Designing a minibinder against serine acetyltransferase

The target is serine acetyltransferase from Coriobacteriia.

Target sequence: MNECFKLYKAAHACTKGPKFVRPLAGVFRHLSQFLFACHIGSQAEIGDGCLFQHNGVGCVISEKAVIGKNCEFYQHVTVGTLRGGVPIIEDDVSIGANAVLLGNIVIHKGAKIGAGAVVLCDVPESATAVGVPARIIMTSEM

Starting binder: SEELVKMVNKIQKMLITWMIDDFLEWAQYYYETLDEEEAEEEVEEDLPALLFHISLVNKITPEIKKRILQ

Backbone model:
């Protein structure tokens, strides 16, 4: 079910090992694109326990991304560069299908990103971001 | 069979292409983040590993074909 993340872990391990094994990272990363249409940058730092629903189909995760533990990504999520910056995603974040997160922003622990949201600003801890461009909804508003 | 040999040739090409693409992506990263002299040094340090793995794939492929044709 989460086979794309296993391929990411293999590719990432190759990038952290001796330079001699690094070309194998390319094999694992491209295999994920070939099998699942999932691109997770091999250099991205992604914590344990993350779940990519539907094997991450349509996802594009920048190689510069920093992602914490136990995050959930639905299909077609983009975590990408804007003006040289890439998002930092903290632990326990849930990201809905087709969401786009760009630039030098922080998605704080426990935040929820609504499906289809275009997130260009920081999202506070446990808050929800929805819409295009996304606006922040605090739990007291829900 | 000839169909399996043809598939092995395709897999050989895919693996080599994937490794070269990764090498070029690293090279681009170096030139974007390091000065030119440092970037050239990193590329030169990455090259032996690439050539070794390409050579390994090229060396193994004929052996796989031999076993298929037995």
């Amino acid at each position: 079910m989460n086979e794309c993340f296993k391929l990411y872990k293999a590719a990432h391990a190759c990038t952290k090992g001796p330079k001699f094994v690094r070309p194998l990272a390319g094999v694992f990363r491209h295999l994920s694109q070939f099998l699942f249409a999932c691109h997770i940058g091999s250099q991205a730092e992604i914590g344990d326990g993350c779940l990519f629903q539907h094997n991450g189909v349509g996802c594009v995760i920048s190689e510069k991304a920093v992602i914490g533990k136990n995050c959930e990504f639905y299909q077609h999520v983009t975590v990408g560069t804007l003006r040289g910056g890439v998002p930092i995603i903290e632990d326990d974040v849930s990201i809905g299908a087709n969401a786009v997160l760009l630039g030098n922003i922080v998605i704080h622990k426990g935040a929820k990103i609504g499906a289809g949201a275009v997130v260009l600003c920081d999202v506070p801890e446990s808050a929800t971001a929805v819409g295009v461009p996304a606006r922040i909804i605090m739990t007291s508003e829900m | 069979s000839e169909e399996l040999v043809k598939m092995v040739n395709k897999i050989q090409k895919m693996l080599i292409t994937w490794m070269i693409d990764d090498f070029l992506e690293w090279a681009q990263y170096y030139y974007e983040t390091l000065d030119e002299e440092e970037a050239e040094e990193e590329v030169e340090e990455d090259l032996p590993a690439l050539l070794f793995h390409i050579s390994l794939v090229n060396k193994i492929t004929p052996e796989i074909k031999k076993r298929i044709l037995q």

Every structure and binding outcome described here was predicted by computation, and none was measured.

Design 1. The binder took W26K in helix 1 and E42T in helix 2, neither residue having reliable contacts because the starting design could not be placed confidently. The pair was predicted to weaken binding, a doubtful comparison since the variant could not be placed either. The start remained the parent.

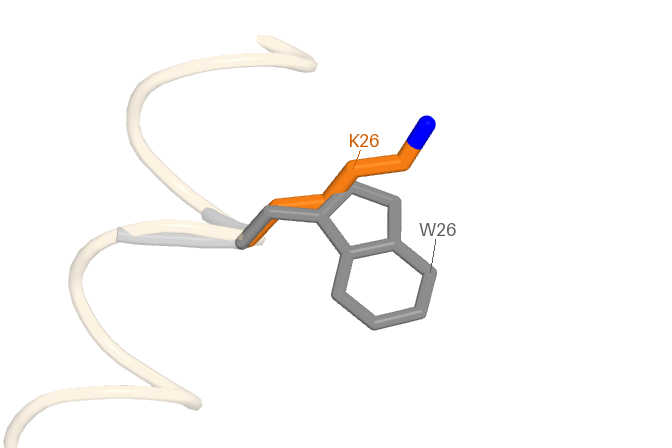
W26K, with the old binder laid onto the new pose and the old side chain gray, the new orange and target residues blue, though none is close enough to draw. Dashes in these pictures mark polar contacts in a single prediction; some don't hold up in repeat predictions, and the text doesn't count them.

Design 2. A49G removed a methyl group from helix 2, at a position with no known contacts. Predicted binding strengthened, and this became the parent. The binder now had a defined pose, with G49 grazing target F20 and P23. Losing the methyl probably let the helix approach that surface more closely.

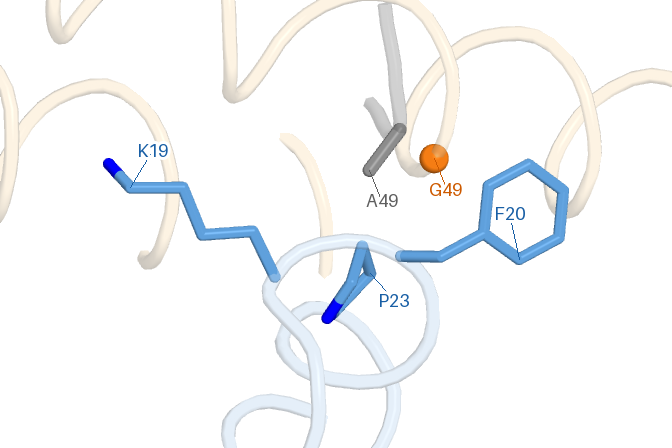
A49G with target K19, F20 and P23.

Design 3. E3S, W26R, Y29F and H53V came together. Binder W26 had packed against target R22 and Q43, and H53 against target F20 and L24, while E3 and Y29 had no lasting contact. The set was predicted to strengthen binding and was carried forward.

R26 hydrogen-bonded to the backbone of target R22, F29 lay against target Q43, E63 and K64, V53 met target P23, and S3 stayed free. Binder T33, D46 and L50 gained contacts with target K64, R22 and P23 respectively, while binder M14, D22 and Y30 lost theirs with target F34, R29 and K19. The binder seems to have resettled, and no single swap can be credited.

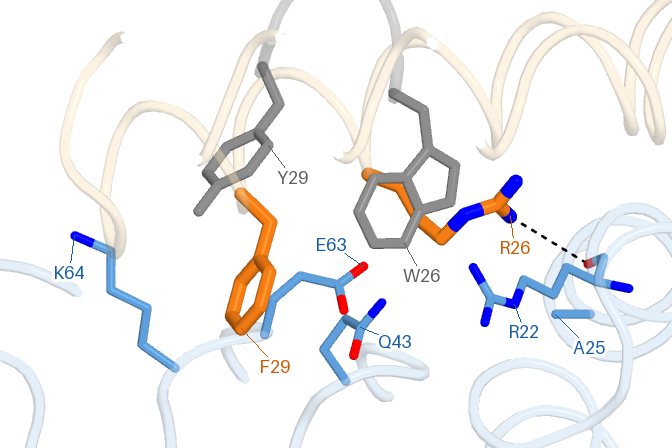
W26R and Y29F with target R22, A25, Q43, E63 and K64.

Design 4. Of the swaps A27V, G49A, E63I and K65T, only G49A altered a contacting residue, one that brushed target K19, F20 and P23. Modelled binding weakened sharply, and design 3 stayed the parent. No convincing pose remained. The restored methyl is a likely cause given design 2, though the other swaps may have contributed.

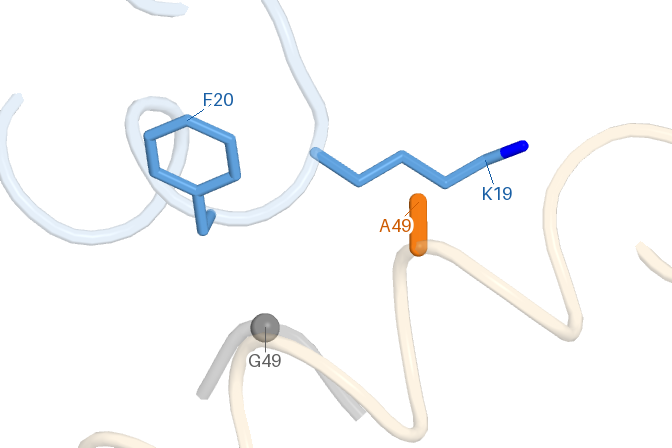
G49A laid onto the earlier pose, with target K19 and F20.

Design 5. R26Q replaced the arginine that bonded to the backbone of target R22. On its own it was predicted to weaken binding greatly, and it was dropped. Q26 hydrogen-bonded to target Q43 instead, and binder D22 regained its salt bridge with target R29. Evidently neither compensated, which suggests that arginine's reach or charge matters here.

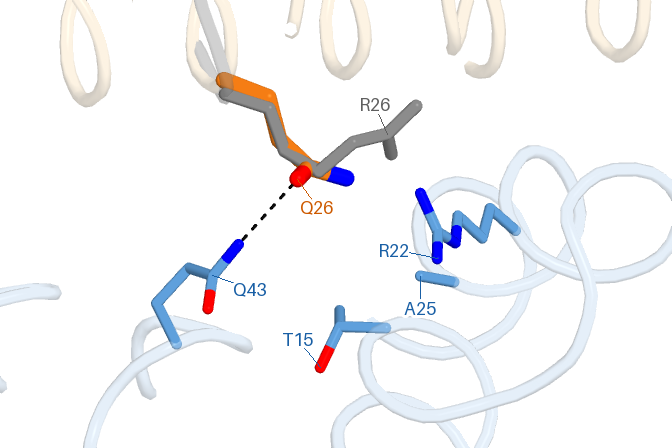
R26Q with target T15, R22, A25 and Q43.

Design 6. L15F, R26A, F29Q and L50P changed four interface residues. L15 had touched target V27, R26 the target R22 backbone, F29 target Q43, E63 and K64, and L50 target P23. The prediction was for much weaker binding, so the parent stood. The pose became uncertain. Losing R26, removing an aromatic ring or putting proline into a helix could each explain it.

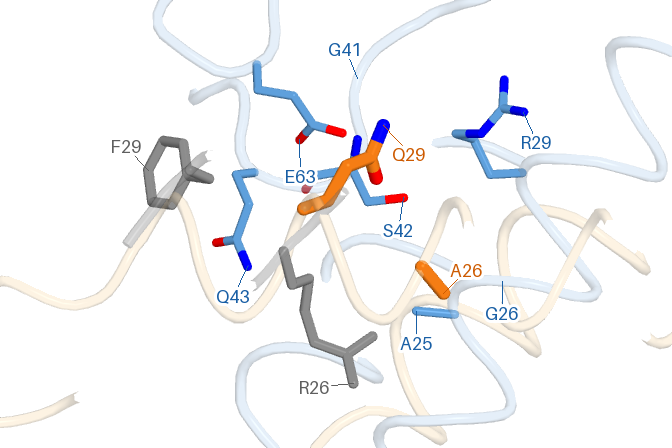
F29Q and R26A laid onto the earlier pose, with target A25, G26, R29, G41, S42, Q43 and E63.

Design 7. L24Y and E25D altered neighbors in helix 1. L24 had no steady contact, while E25 formed a salt bridge with target R29 but sat near the like charge of target E63. Together they were predicted to strengthen binding, giving a new parent. D25 kept the bridge without crowding target E63, binder D22 also paired with target R29, and Y24 stayed off the target. The shorter acid may have eased repulsion, but it was not tested alone.

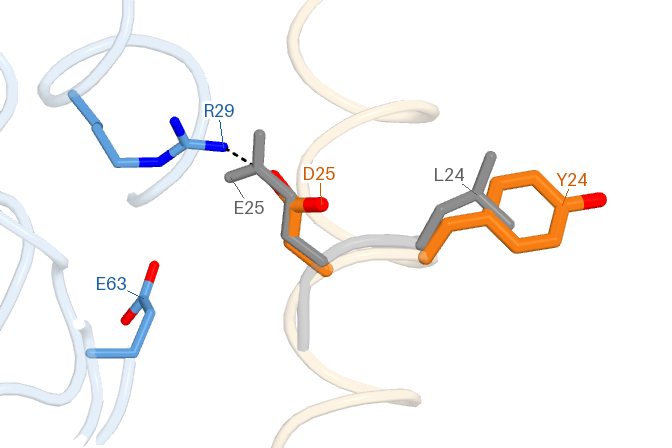
E25D and L24Y with target R29 and E63.

Design 8. F29L and L50I changed the ring resting on target Q43, E63 and K64 and the leucine resting on target P23. Expected binding weakened severely, and both were discarded. The binder could no longer be placed reliably. Both swaps kept a hydrophobic side chain, so shape probably matters at one or both positions.

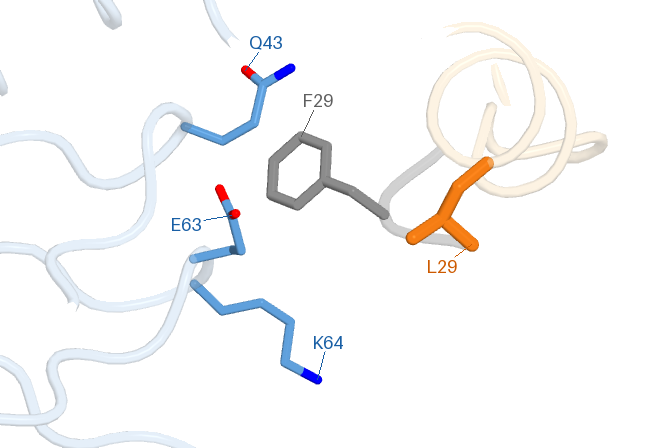
F29L laid onto the earlier pose, with target Q43, E63 and K64.

Design 9. F52L replaced a ring that packed against target F20. Predicted binding was essentially unchanged, and design 7 remained the parent. L52 only skimmed target F20, so close aromatic packing here appears to contribute little.

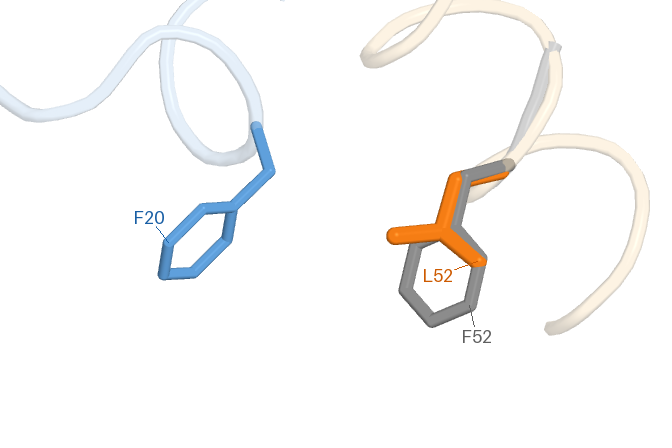
F52L with target F20.

Design 10. E45V exchanged an acid lying against target K19 for a small hydrophobic residue. The swap was predicted to strengthen binding and was kept. V45 still packed against target K19, and binder V53 now reached target F20. The glutamate had formed no salt bridge, so valine may simply suit the lysine's hydrocarbon stem better.

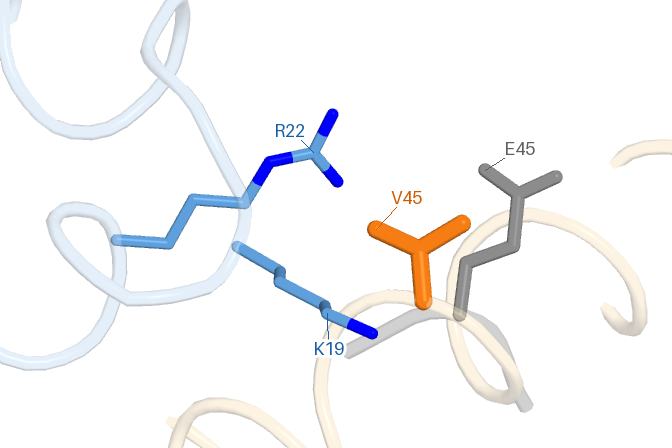
E45V with target K19 and R22.

Design 11. E42R reversed the charge of a salt-bridge partner of target R22, and G49Q added a side chain beside target K19, F20 and P23. A large weakening of binding was predicted, and neither was kept. No dependable pose emerged. Repulsion between arginines and crowding at position 49 are both plausible causes.

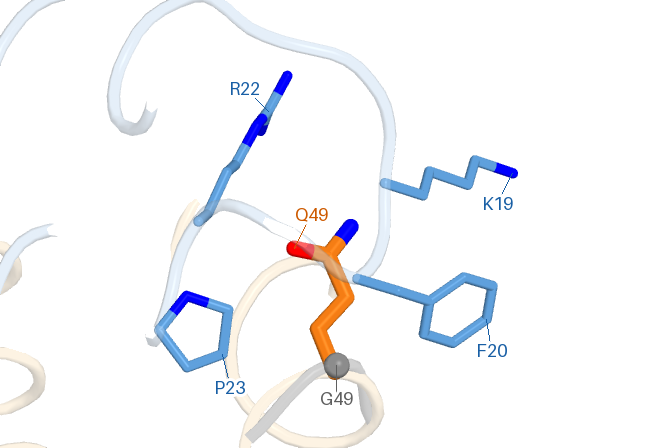
G49Q with target K19, F20, R22 and P23.

Design 12. T33L enlarged a residue that packed against target K64. This one swap was predicted to weaken binding drastically, leaving design 10 the parent. With no trustworthy pose, the cause is uncertain, but leucine may be too bulky or too nonpolar for the site.

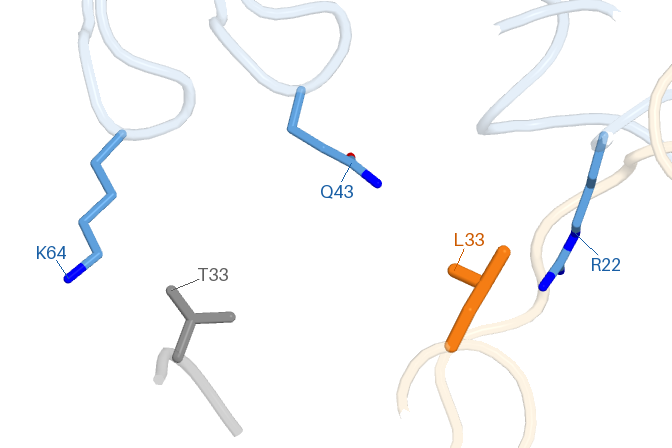
T33L laid onto the earlier pose, with target R22, Q43 and K64.

Design 13. V8A, T17D, V45E and I60L were combined, and of the old residues only V45 touched the target, at K19. Binding was predicted to be far weaker, and the set was dropped. E45 made only glancing contact with target K19, and the other three remained off the interface. Binder E32 lost target K64, E42 lost its bridge to target R22, and V53 lost target F20. This agreed with design 10, though the other swaps may have added to the loss.

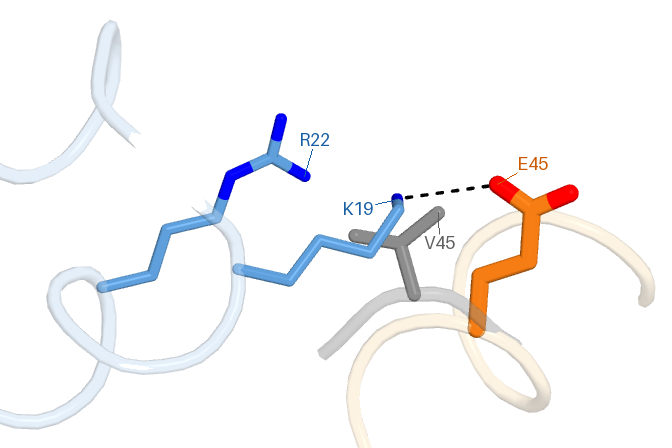
V45E with target K19 and R22.

Design 14. R26Q, E42A, D46N and L50A were made together. R26 had packed against target R22, E42 and D46 had formed salt bridges with it, and L50 had covered target P23. Computed binding weakened steeply, and the parent was retained. The variant had no settled pose, probably because so much of the grip on target R22 and P23 changed at once.

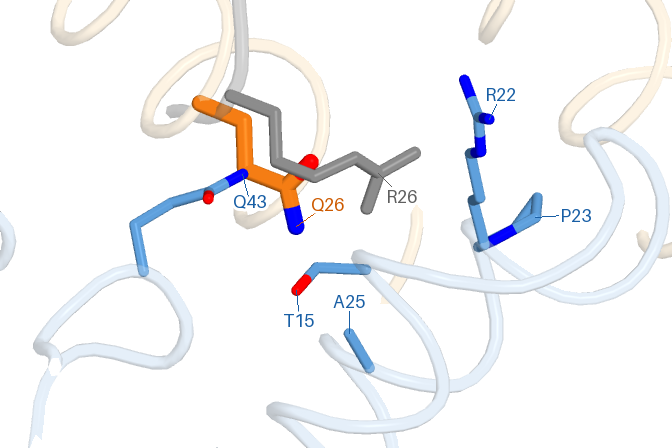
R26Q with target T15, R22, P23, A25 and Q43.

Design 15. L50Y enlarged the residue on target P23, and F52A trimmed the one on target F20. The pair was predicted to weaken binding and was not adopted. Y50 touched target R22 and P23, while A52 scarcely reached target F20. Binder M14, M19 and R26 gained target F34, G26 and T15 respectively, but L15 lost target V27 and V53 lost target F20. The tyrosine may have shifted the helices, or alanine may have left F20 too exposed.

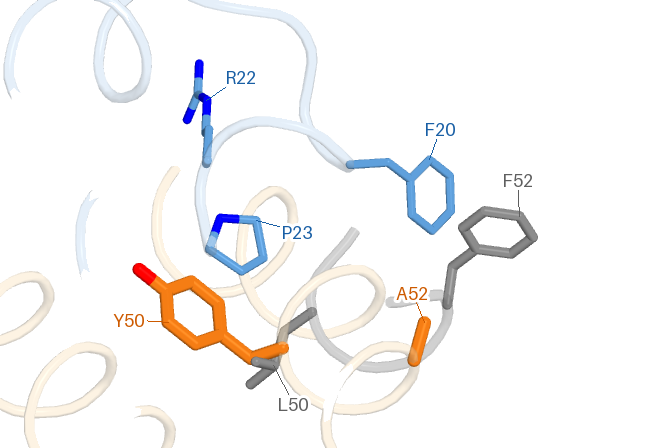
L50Y and F52A with target F20, R22 and P23.

Design 16. Q28E added a charge in helix 1, where the glutamine had no steady target contact. It made no appreciable difference to predicted binding, and the parent stayed. E28 also remained clear of the target, which likely explains the tolerance.

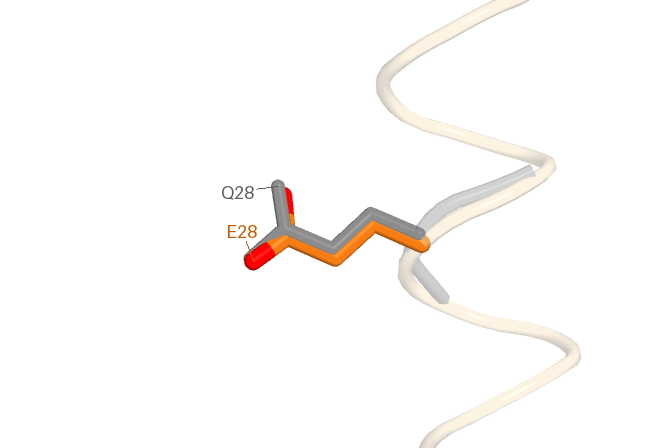
Q28E, with no target residue close enough to draw.

Design 17. P62E replaced a helix 2 proline that had no lasting contact with the target. Predicted binding weakened, and the swap was set aside. E62 made no steady contact either, so the interface does not explain the result.

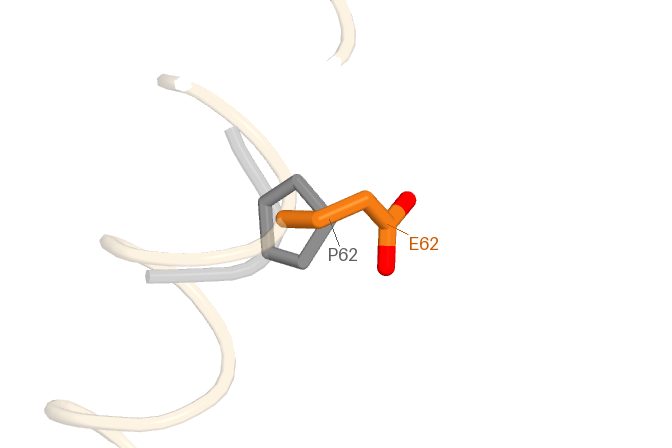
P62E, with no target residue near enough to show.

Design 10 was the best overall, carrying E3S, L24Y, E25D, W26R, Y29F, E45V, A49G and H53V. It had a confidently modelled interface and was predicted to bind far more strongly than the start.

Final binder: SESLVKMVNKIQKMLITWMIDDFYDRAQFYYETLDEEEAEEEVEVDLPGLLFVISLVNKITPEIKKRILQ

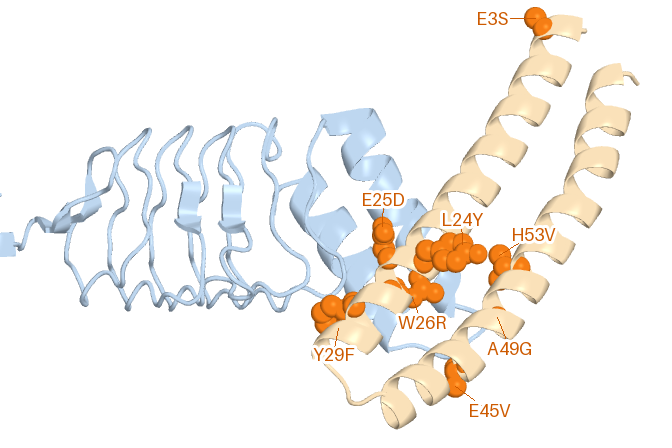
The whole final complex, with the target pale blue, the binder pale orange and side chains that differ from the start as orange spheres.

The predictions favored a binder that meets this target's arginines with acids: E42 and D46 at target R22, and D22 and D25 at target R29. They also favored arginine at binder position 26, against target R22. Near target Q43, E63 and K64, the best design placed the ring of F29, with E32 forming a salt bridge to K64 and a compact T33 beside it.

Along target K19, F20 and P23, the predictions favored close hydrophobic packing from binder V45, L50 and V53, with glycine at 49 leaving room. Position 52 accepted phenylalanine or leucine. Binder L15, W18 and M19 covered the largely nonpolar stretch of target P23, V27, H30, L31 and F34, and binder D21 touched target H30, although these positions were never tested individually.

Single swaps argued against alanine at binder position 49, glutamine at 26, leucine at 33 and glutamate at 45 or 62. Combined swaps suggested, less firmly, avoiding the loss of the acids facing target R22 or any reshaping of binder F29 and L50.